Mutations in an antibody Fv modelled against a DUF4399 domain-containing protein

A loop alanine, surrounded by aromatic side chains from both antibody chains, marked the site on this DUF4399 domain-containing protein from unclassified Gemmatimonadaceae. All structures and changes in binding reported here were computed, not measured.

Target: MPIRFLAAALLAVVSAAPTLRAQATPAQTPAPEISIREPRDGATVPRTFTVVFGLKNWGVAPASVNFPRTGHFHILINTDAGAPGTLIPADSLHRHFGTGAIETTLTLAPGTYTLRAVLGDHEHKVISRELVSAPIRITVR

Starting Fv: VH: QVQLQQSGDDLVKPGASVKLSCKASGYDFTIYFMDWIKQRPGQGLEWIGRIDPGSGKTYYNEIFKGKATLTVDISSSTAYIQLSSLSSEDSAVYFCARGSYDDFSLDYWGQGTSVTVSS VL: DIQMTQSPASLSASVGETVTITCRTSGDIEIFVAWYQQKQGKSPQLLVYNTDFLADGVPSRFSGSGSVTQYTLKISSLQPEDFGNYYCQHYIKYPLTFGGGTKVEIK

The predicted pose of the binder on its target:
Amino acid sequence: MPIRFLAAALLAVVSAAPTLRAQATPAQTPAPEISIREPRDGATVPRTFTVVFGLKNWGVAPASVNFPRTGHFHILINTDAGAPGTLIPADSLHRHFGTGAIETTLTLAPGTYTLRAVLGDHEHKVISRELVSAPIRITVR
Amino acid sequence: QVQLQQSGDDLVKPGASVKLSCKASGYDFTIYFMDWIKQRPGQGLEWIGRIDPGSGKTYYNEIFKGKATLTVDISSSTAYIQLSSLSSEDSAVYFCARGSYDDFSLDYWGQGTSVTVSS
Amino acid sequence: DIQMTQSPASLSASVGETVTITCRTSGDIEIFVAWYQQKQGKSPQLLVYNTDFLADGVPSRFSGSGSVTQYTLKISSLQPEDFGNYYCQHYIKYPLTFGGGTKVEIK
């Protein structure tokens, strides 16, 4: 009654997996987005109210700073921005906020207004139309 | 405390030029406008123009184009007005005044510089 | 250019009286008007901005009002220290012109 057990040889199956080349996907730069977060479209506000800006995929810098992919906020009241590279005026309907702040205060007479946020470069020029917000309509009481 | 210190009074000859200064202190010079205002003896206020020190952009009353040149030196927080081809009509007190970006009003004024053009 | 027509050019009033100074504009300036006081031999000082906001430290007897093309500065209960010259200025667009001024004298 002799039972011979042979030790099972450990079969290391090394499958030659095909070498996958990492195929470079073309880099995509996310599109910038700009908005007025407060007030909301259709809001009723007092004569003095806070505006809060929103920005995605772009940087904020003071007006004195020339740095790639940065700018500072402007508020346009009852008017639209020009083409990229045009100067944003500095008057009562085109407010410059050159500190790089993301909040500001407006004072307006009672009535209805359209507001837009625009990002200007260090020369106060329109950077791109993607950095001009959709308008909001507000009522000032 | 915001202060605007203007240069001393000048007596000048017709046809000369003069450069007046306005030194700012107590705030960030680069984030407010600096305006210049003319007042002839016994007369009202006349807006000459403004400069944005952050960008160097200038805005002139058309009647002062060619007469007045506005500049700034950011490192010294000083604004300048140069008046050229002086005549008796340029004899006045010249004020600098700080303009807010938020409401554009002139909230702080220098003491004024008197320019006298004598024949 | 927006023209500022200030009236009256001068007025005399007694202490305790109420006086009103008016600016009329050649175009709609919305709220964008300021008022300045200039005492003899002194620099102007901001009194009122954006039509009816008092500058810091300005007594409540001063008030501003108006809209569109007519704006007023009111001095209630006139005090001896209120005599001097008063100027309106608009700032809706360039040039930022002043009114012609109003001289306020105490009777």
């Amino acid at each position: 009654m002799p039972i011979r057990f042979l030790a099972a040889a450990l079969l290391a199956v090394v499958s030659a997996a095909p070498t996958l080349r990492a195929q470079a996907t073309p880099a995509q730069t996310p599109a910038p987005e700009i908005s007025i977060r407060e007030p909301r479209d259709g809001a009723t506000v007092p004569r003095t109210f806070t505006v809060v800006f929103g920005l995605k995929n772009w940087g904020v810098a003071p007006a004195s700073v020339n740095f790639p992919r940065t700018g500072h906020f402007h508020i346009l009241i009852n008017t639209d921005a020009g083409a990229p590279g045009t100067l944003i005026p500095a008057d009562s309907l085109h407010r410059h906020f050159g500190t790089g702040a993301i909040e500001t205060t407006l004072t307006l007479a009672p009535g209805t207004y359209t507001l837009r946020a625009v990002l200007g470069d260090h020369e106060h020029k329109v950077i791109s139309r993607e950095l001009v917000s959709a308008p909001i309509r507000i009522t000032v009481r | 405390q915001v202060q605007l210190q203007q240069s001393g009074d000048d007596l000048v000859k017709p046809g000369a030029s003069v450069k007046l200064s306005c030194k700012a202190s107590g705030y960030d010079f680069t984030i407010y406008f600096m305006d210049w205002i003319k007042q002839r003896p016994g007369q009202g206020l006349e807006w000459i123009g403004r400069i944005d020190p952050g960008s160097g952009k200038t805005y002139y009353n058309e009647i002062f184009k060619g007469k007045a040149t506005l500049t700034v030196d950011i490192s010294s927080s000083t604004a300048y007005i140069q008046l050229s081809s002086l005549s008796s009509e340029d004899s006045a007190v010249y004020f600098c005044a700080r303009g807010s970006y938020d409401d554009f009003s002139l909230d702080y004024w220098g003491q004024g510089t008197s320019v006298t053009v004598s024949s | 250019d927006i023209q500022m027509t200030q009236s009256p050019a001068s007025l005399s009033a007694s202490v305790g009286e109420t006086v009103t100074i008016t600016c009329r504009t050649s175009g709609d300036i919305e709220i964008f008007v300021a008022w300045y006081q200039q005492k003899q031999g002194k620099s102007p000082q901001l009194l009122v901005y954006n039509t009816d906001f008092l500058a810091d430290g300005v007594p409540s007897r001063f008030s501003g009002s108006g809209s569109v093309t007519q704006y007023t500065l009111k001095i209630s209960s006139l005090q001896p220290e209120d005599f001097g010259n008063y100027y309106c200025q608009h700032y809706i667009k360039y040039p930022l012109t002043f009114g012609g001024g109003t001289k306020v004298e105490i009777k």

Numbering is sequential along each chain. The alanine, target Ala90, lay against VH Phe33, VH Phe104 and VL Tyr94. Each step was compared with the template, the best design up to that point.

Step 1 combined VH Tyr59 to Glu, VL Phe32 to Ile and VL Phe53 to Val. The old rings grazed target Ala90, lay against Ser92 and Arg95, and touched Thr107, respectively. Once these mutations were introduced, the predicted interaction weakened. No reliable pose emerged; lost aromatic surface may have been responsible.

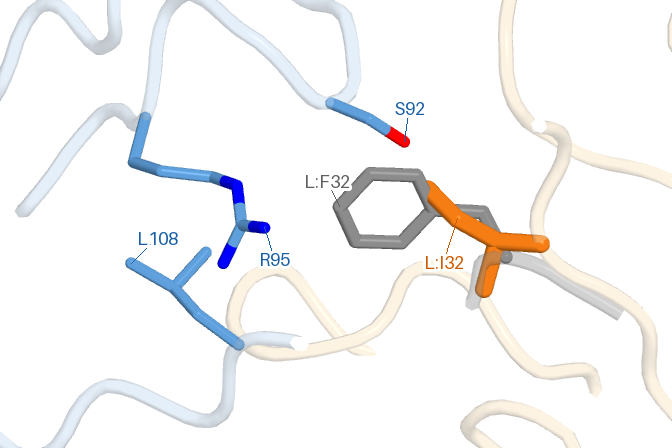
VL Phe32 to Ile, overlaid on the template pose, with the old side chain gray, the new one orange and target Ser92, Arg95 and Leu108 blue. Only one of the repeated predictions is pictured each time, with dashes for its possible hydrogen bonds; the description keeps to bonds found in a majority of the models.

Step 2 changed VL Tyr91, which made a backbone hydrogen bond to target Ser92, to Trp. This CDR-L3 mutation disfavored predicted binding. The complex was too uncertain to show why.

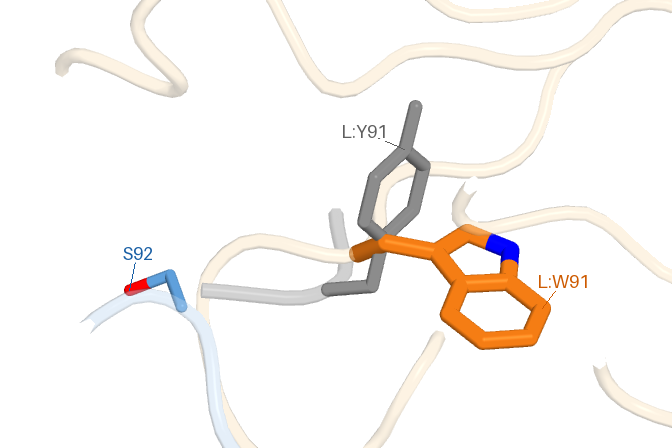
VL Tyr91 to Trp beside target Ser92.

Step 3 made VH Lys57 to Val, Asp102 to Tyr and Phe104 to Lys. Lys57 had brushed target Leu87, Asp102 had a backbone hydrogen bond to Arg95, and Phe104 covered Ala90 and Asp91. With these mutations, predicted affinity fell. No pose was dependable, and the individual effects could not be separated.

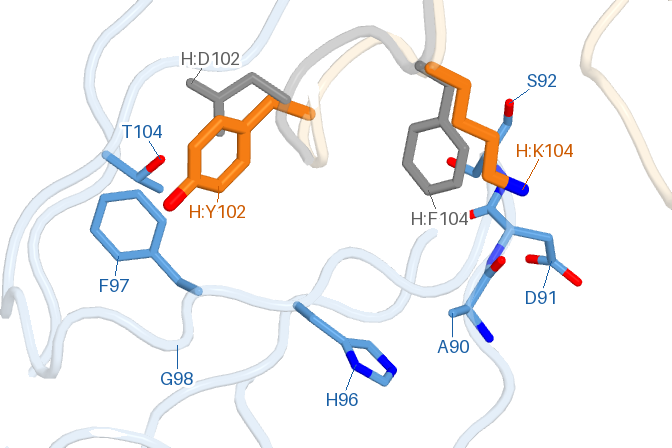
VH Asp102 to Tyr and Phe104 to Lys, overlaid on the template pose near target Ala90, Asp91, His96 and Phe97.

Step 4 changed VH Gly54, a CDR-H2 residue without steady target contact, to Ala. Once it was introduced, the modelled interaction strengthened, and the variant became the template. The added methyl only grazed target Ser64, so reduced loop flexibility may have mattered more than contact.

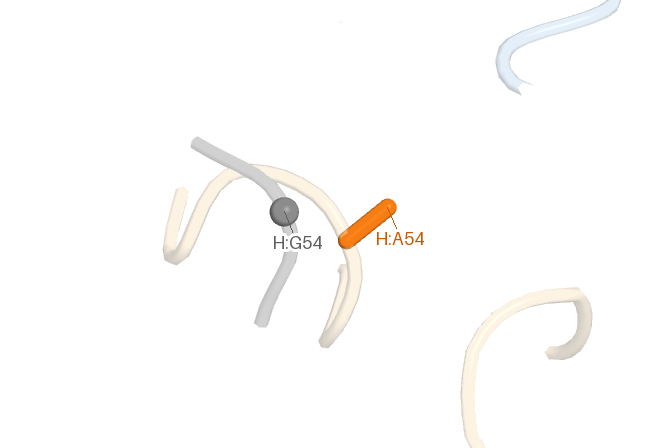
VH Gly54 to Ala, with no target residue near enough to draw.

Step 5 combined VH Thr30 to Ala, VL Ile31 to Val and VL Tyr91 to Trp. Thr30 had no stable partner, Ile31 touched target Leu108 and Ala109, and Tyr91 bonded to Ser92. The set strongly favored predicted binding and was carried forward. Ala30 brushed target Ser64, Val31 kept Ala109, and Trp91 lay against Ser92 and Arg95. VH Ile31 gained target Ala63 and Gly98, and VH Ala54 reached His124, while VH Phe104 and VL Phe53 lost contacts. This suggested a resettling of the whole interface, attributable to no single mutation.

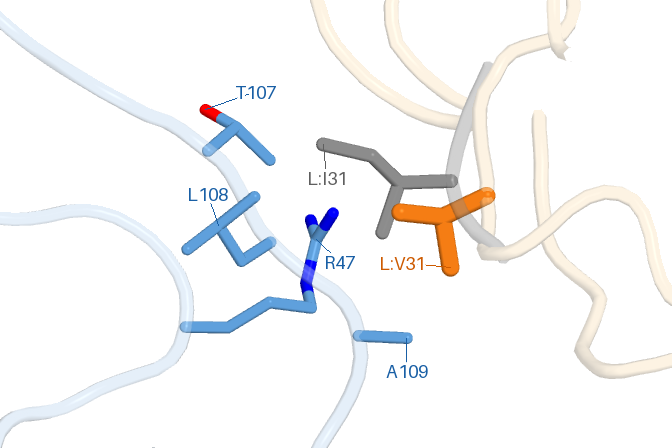
VL Ile31 to Val near target Thr107, Leu108 and Ala109, with the old binder overlaid on the new pose.

Step 6 made VH Asp52 to Glu, VH Tyr101 to Phe and VL Glu30 to Leu. Asp52 had hydrogen-bonded to target His124, Tyr101 rested on His96, and Glu30 skimmed Ala109 and Tyr113. With these mutations, predicted affinity fell sharply, leaving no credible pose. The longer acid may have been misplaced for His124.

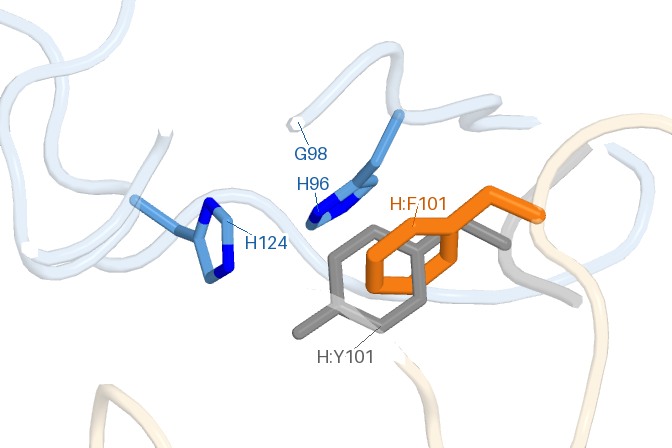
VH Tyr101 to Phe, overlaid on the template pose near target His96, Gly98 and His124.

Step 7 changed VL Ile92, which had a backbone hydrogen bond to target Ser92, to Leu. Once it was introduced, the predicted interaction weakened greatly. The Fv could not be placed reliably, and the contacts did not explain such sensitivity to an isomer.

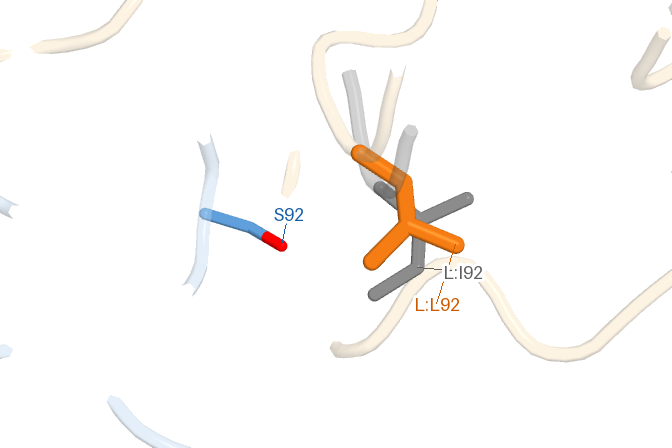
VL Ile92 to Leu beside target Ser92.

Step 8 combined VH Ser55 to Gln, VL Phe32 to Ser and VL Phe53 to Tyr. Ser55 had lightly touched target Leu87, Glu123 and His124; Phe32 lay on Ser92, and Phe53 on Thr48. The set strongly disfavored predicted binding. The pose was unresolved, with loss of the Phe32 ring one possible cause.

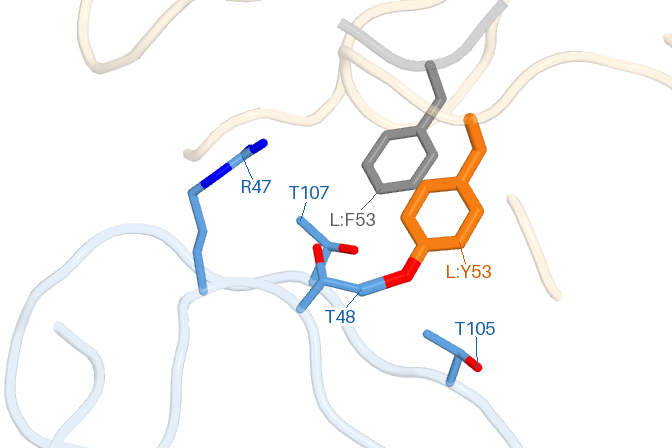
VL Phe53 to Tyr near target Arg47, Thr48 and Thr107.

Step 9 changed VH Asp52, the hydrogen-bond partner of target His124, to Tyr. With this mutation, predicted affinity dropped steeply. No trustworthy pose remained, suggesting that a bulky ring could not replace a short carboxylate beside the histidine.

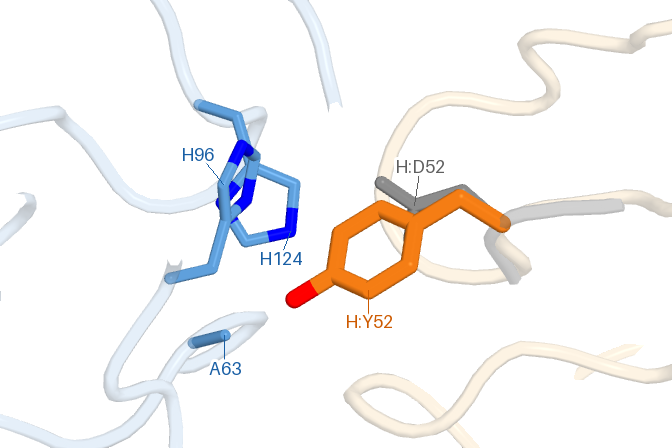
VH Asp52 to Tyr, overlaid on the template pose near target Ala63, His96 and His124.

Step 10 changed VH Phe33, which rested on target Ala90, to Ser. Once it was introduced, the modelled interaction became much weaker and the pose uncertain. A small polar side chain probably left the alanine's methyl uncovered.

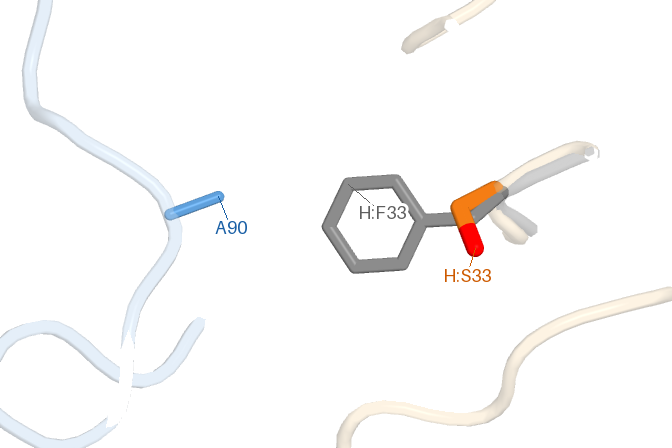
VH Phe33 to Ser, overlaid on the template pose beside target Ala90.

Step 11 made VH Ala54 to Thr, VL Phe32 to Trp and VL Ile92 to Asn. Ala54 had touched target His124, while Phe32 and Ile92 both engaged Ser92. The set strongly disfavored predicted binding. Yet Thr54 hydrogen-bonded to His124, Asn92 kept the backbone bond, and Trp32 added target Leu108 and a bond to the Thr107 backbone. These contacts did not account for the loss.

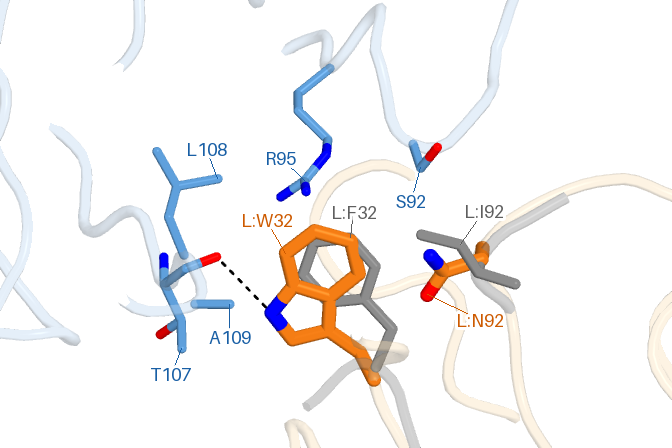
VL Phe32 to Trp and Ile92 to Asn near target Ser92, Arg95, Thr107 and Leu108.

Step 12 combined VL Phe32 to Leu, Asn50 to Thr and Phe53 to Asp. The phenylalanines had covered target Ser92 and Thr48, and Asn50 touched Thr107 and made a backbone hydrogen bond to Arg47. With these mutations, predicted affinity fell markedly. No firm pose was found; as in step 1, removing both rings may have contributed.

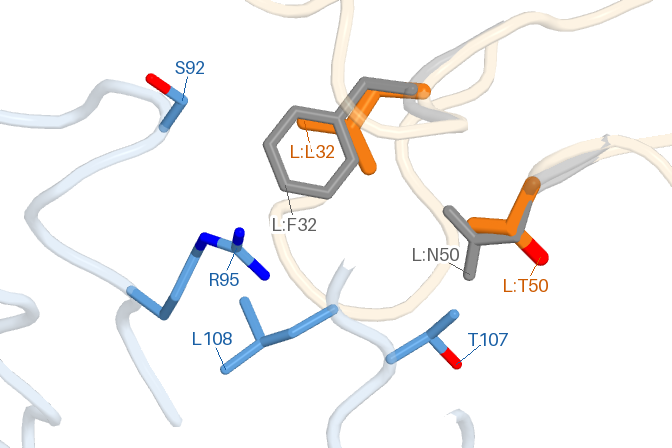
VL Phe32 to Leu and Asn50 to Thr, overlaid on the template pose near target Ser92, Arg95 and Thr107.

Step 13 returned VL Trp91, which lay against target Ser92 and Arg95, to Tyr. Once this was introduced, the predicted interaction persisted essentially unaltered, and the template kept Trp. Tyr91 only grazed Ser92, while VL Val31 gained target Thr107 and Leu108. The gain in step 5 therefore probably owed more to the other two mutations.

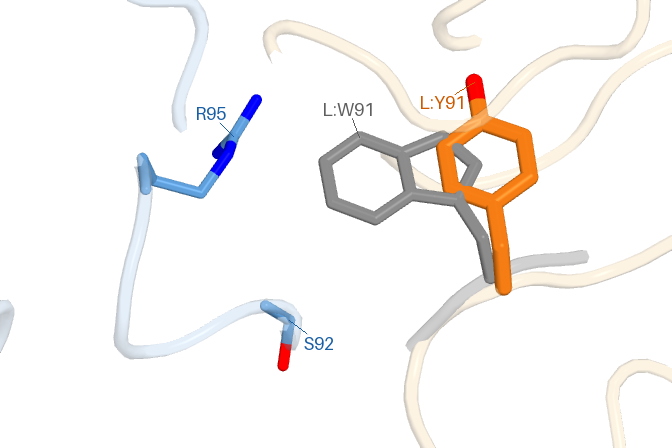
VL Trp91 to Tyr near target Ser92 and Arg95.

Step 14 made VH Phe33 to Leu, VH Asp52 to Asn and VL Asp52 to Ala. The old residues supplied, respectively, packing on target Ala90, a hydrogen bond to His124 and a salt bridge to Arg47. The set heavily disfavored predicted binding and gave no reliable pose. Losing the ring or either charge could have been responsible.

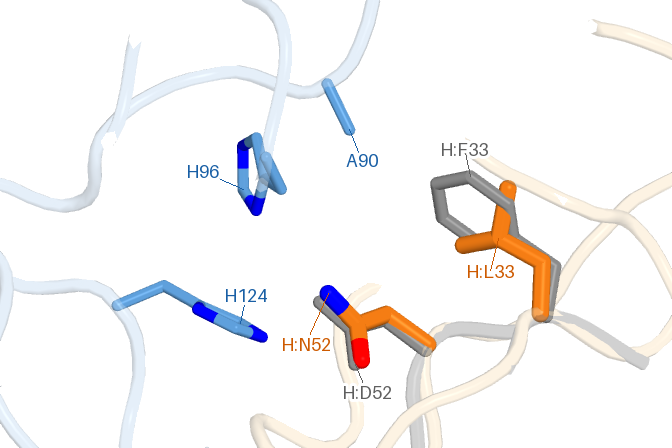
VH Asp52 to Asn and Phe33 to Leu, overlaid on the template pose near target Ala90, His96 and His124.

Step 15 changed VL Asn50, which engaged target Arg47 and Thr107, to Leu. With this mutation, predicted affinity fell. Leu50 kept Thr107 but lost the hydrogen bond to Arg47. VH Tyr59 and Phe104 also lost their hold on target Ala90, and VH Tyr101 moved there from His96, suggesting that Asn50 helped set the Fv's orientation.

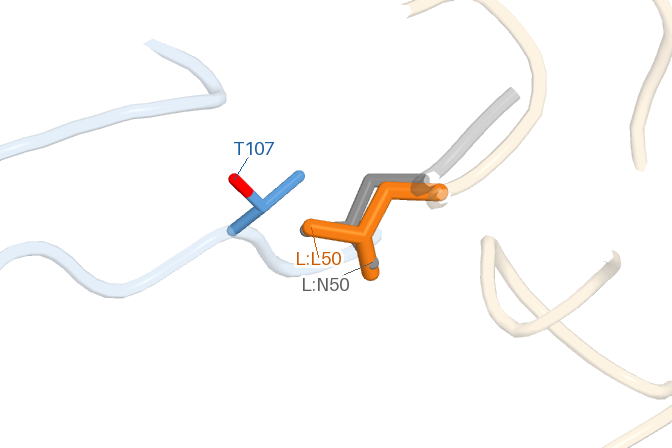
VL Asn50 to Leu beside target Thr107.

Step 16 changed VL Ile92, backbone-bonded to target Ser92, to Lys. Once it was introduced, the predicted interaction strengthened, and the variant became the template. The bond persisted, VL Val31 gained target Thr107 and Leu108, and VH Ile31 lost Ala63. Lys92 made no new contact, so its success where Leu failed remained unexplained.

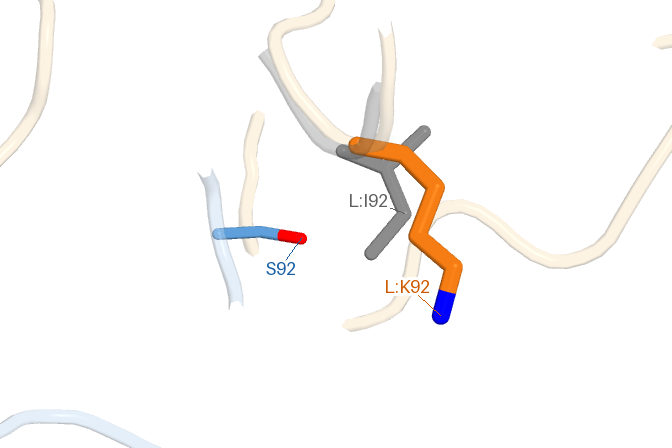
VL Ile92 to Lys beside target Ser92.

Step 17 changed VL Tyr94 to Glu. The tyrosine had covered target Ala90 and Asp91 and hydrogen-bonded to the Ala90 backbone. This CDR-L3 mutation strongly disfavored predicted binding. Glu94 found no steady partner, probably because it lacked the ring and brought negative charge near Asp91.

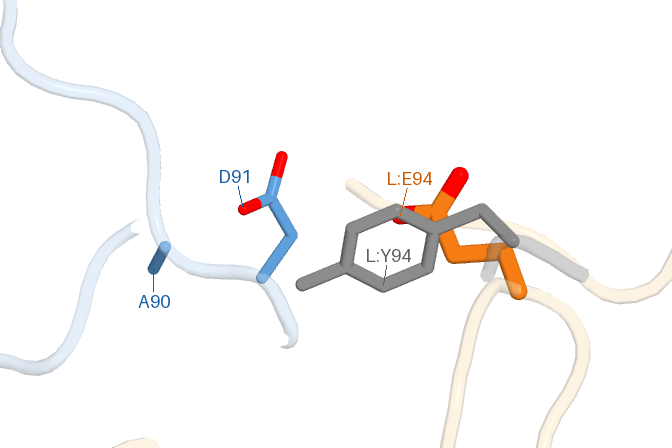
VL Tyr94 to Glu near target Ala90 and Asp91.

The best design came from step 16 and carried VH Thr30 to Ala and Gly54 to Ala, with VL Ile31 to Val, Tyr91 to Trp and Ile92 to Lys. Its interface was confidently modelled, and its predicted binding far exceeded that of the starting Fv.

Final Fv: VH: QVQLQQSGDDLVKPGASVKLSCKASGYDFAIYFMDWIKQRPGQGLEWIGRIDPASGKTYYNEIFKGKATLTVDISSSTAYIQLSSLSSEDSAVYFCARGSYDDFSLDYWGQGTSVTVSS VL: DIQMTQSPASLSASVGETVTITCRTSGDIEVFVAWYQQKQGKSPQLLVYNTDFLADGVPSRFSGSGSVTQYTLKISSLQPEDFGNYYCQHWKKYPLTFGGGTKVEIK

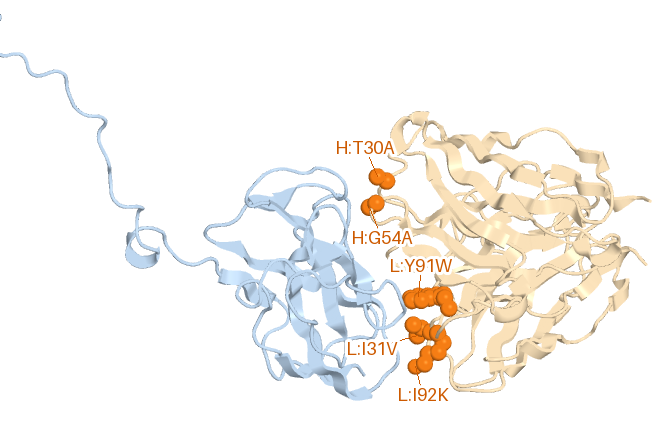
The final complex, with the target pale blue, the binder pale orange and side chains differing from the start as orange spheres.

The predictions favored aromatic cover of target Ala90 and Asp91, most clearly by VH Phe33 and VL Tyr94, alongside VH Tyr59 and Phe104. They also favored a short acid at VH 52 for target His124, Ala at VH 54, Asn at VL 50 beside target Thr107, and Lys at VL 92, where the backbone bonded to target Ser92. Either Trp or Tyr served at VL 91 in the improved template. Support for VH Ala30, VL Val31, VL Phe32, VL Phe53 and the salt bridge from VL Asp52 to target Arg47 came only from combined mutations. The models argued against trading the rings around Ala90 for small polar or acidic side chains, against bulk at VH 52, and against Leu at VL 50 or 92.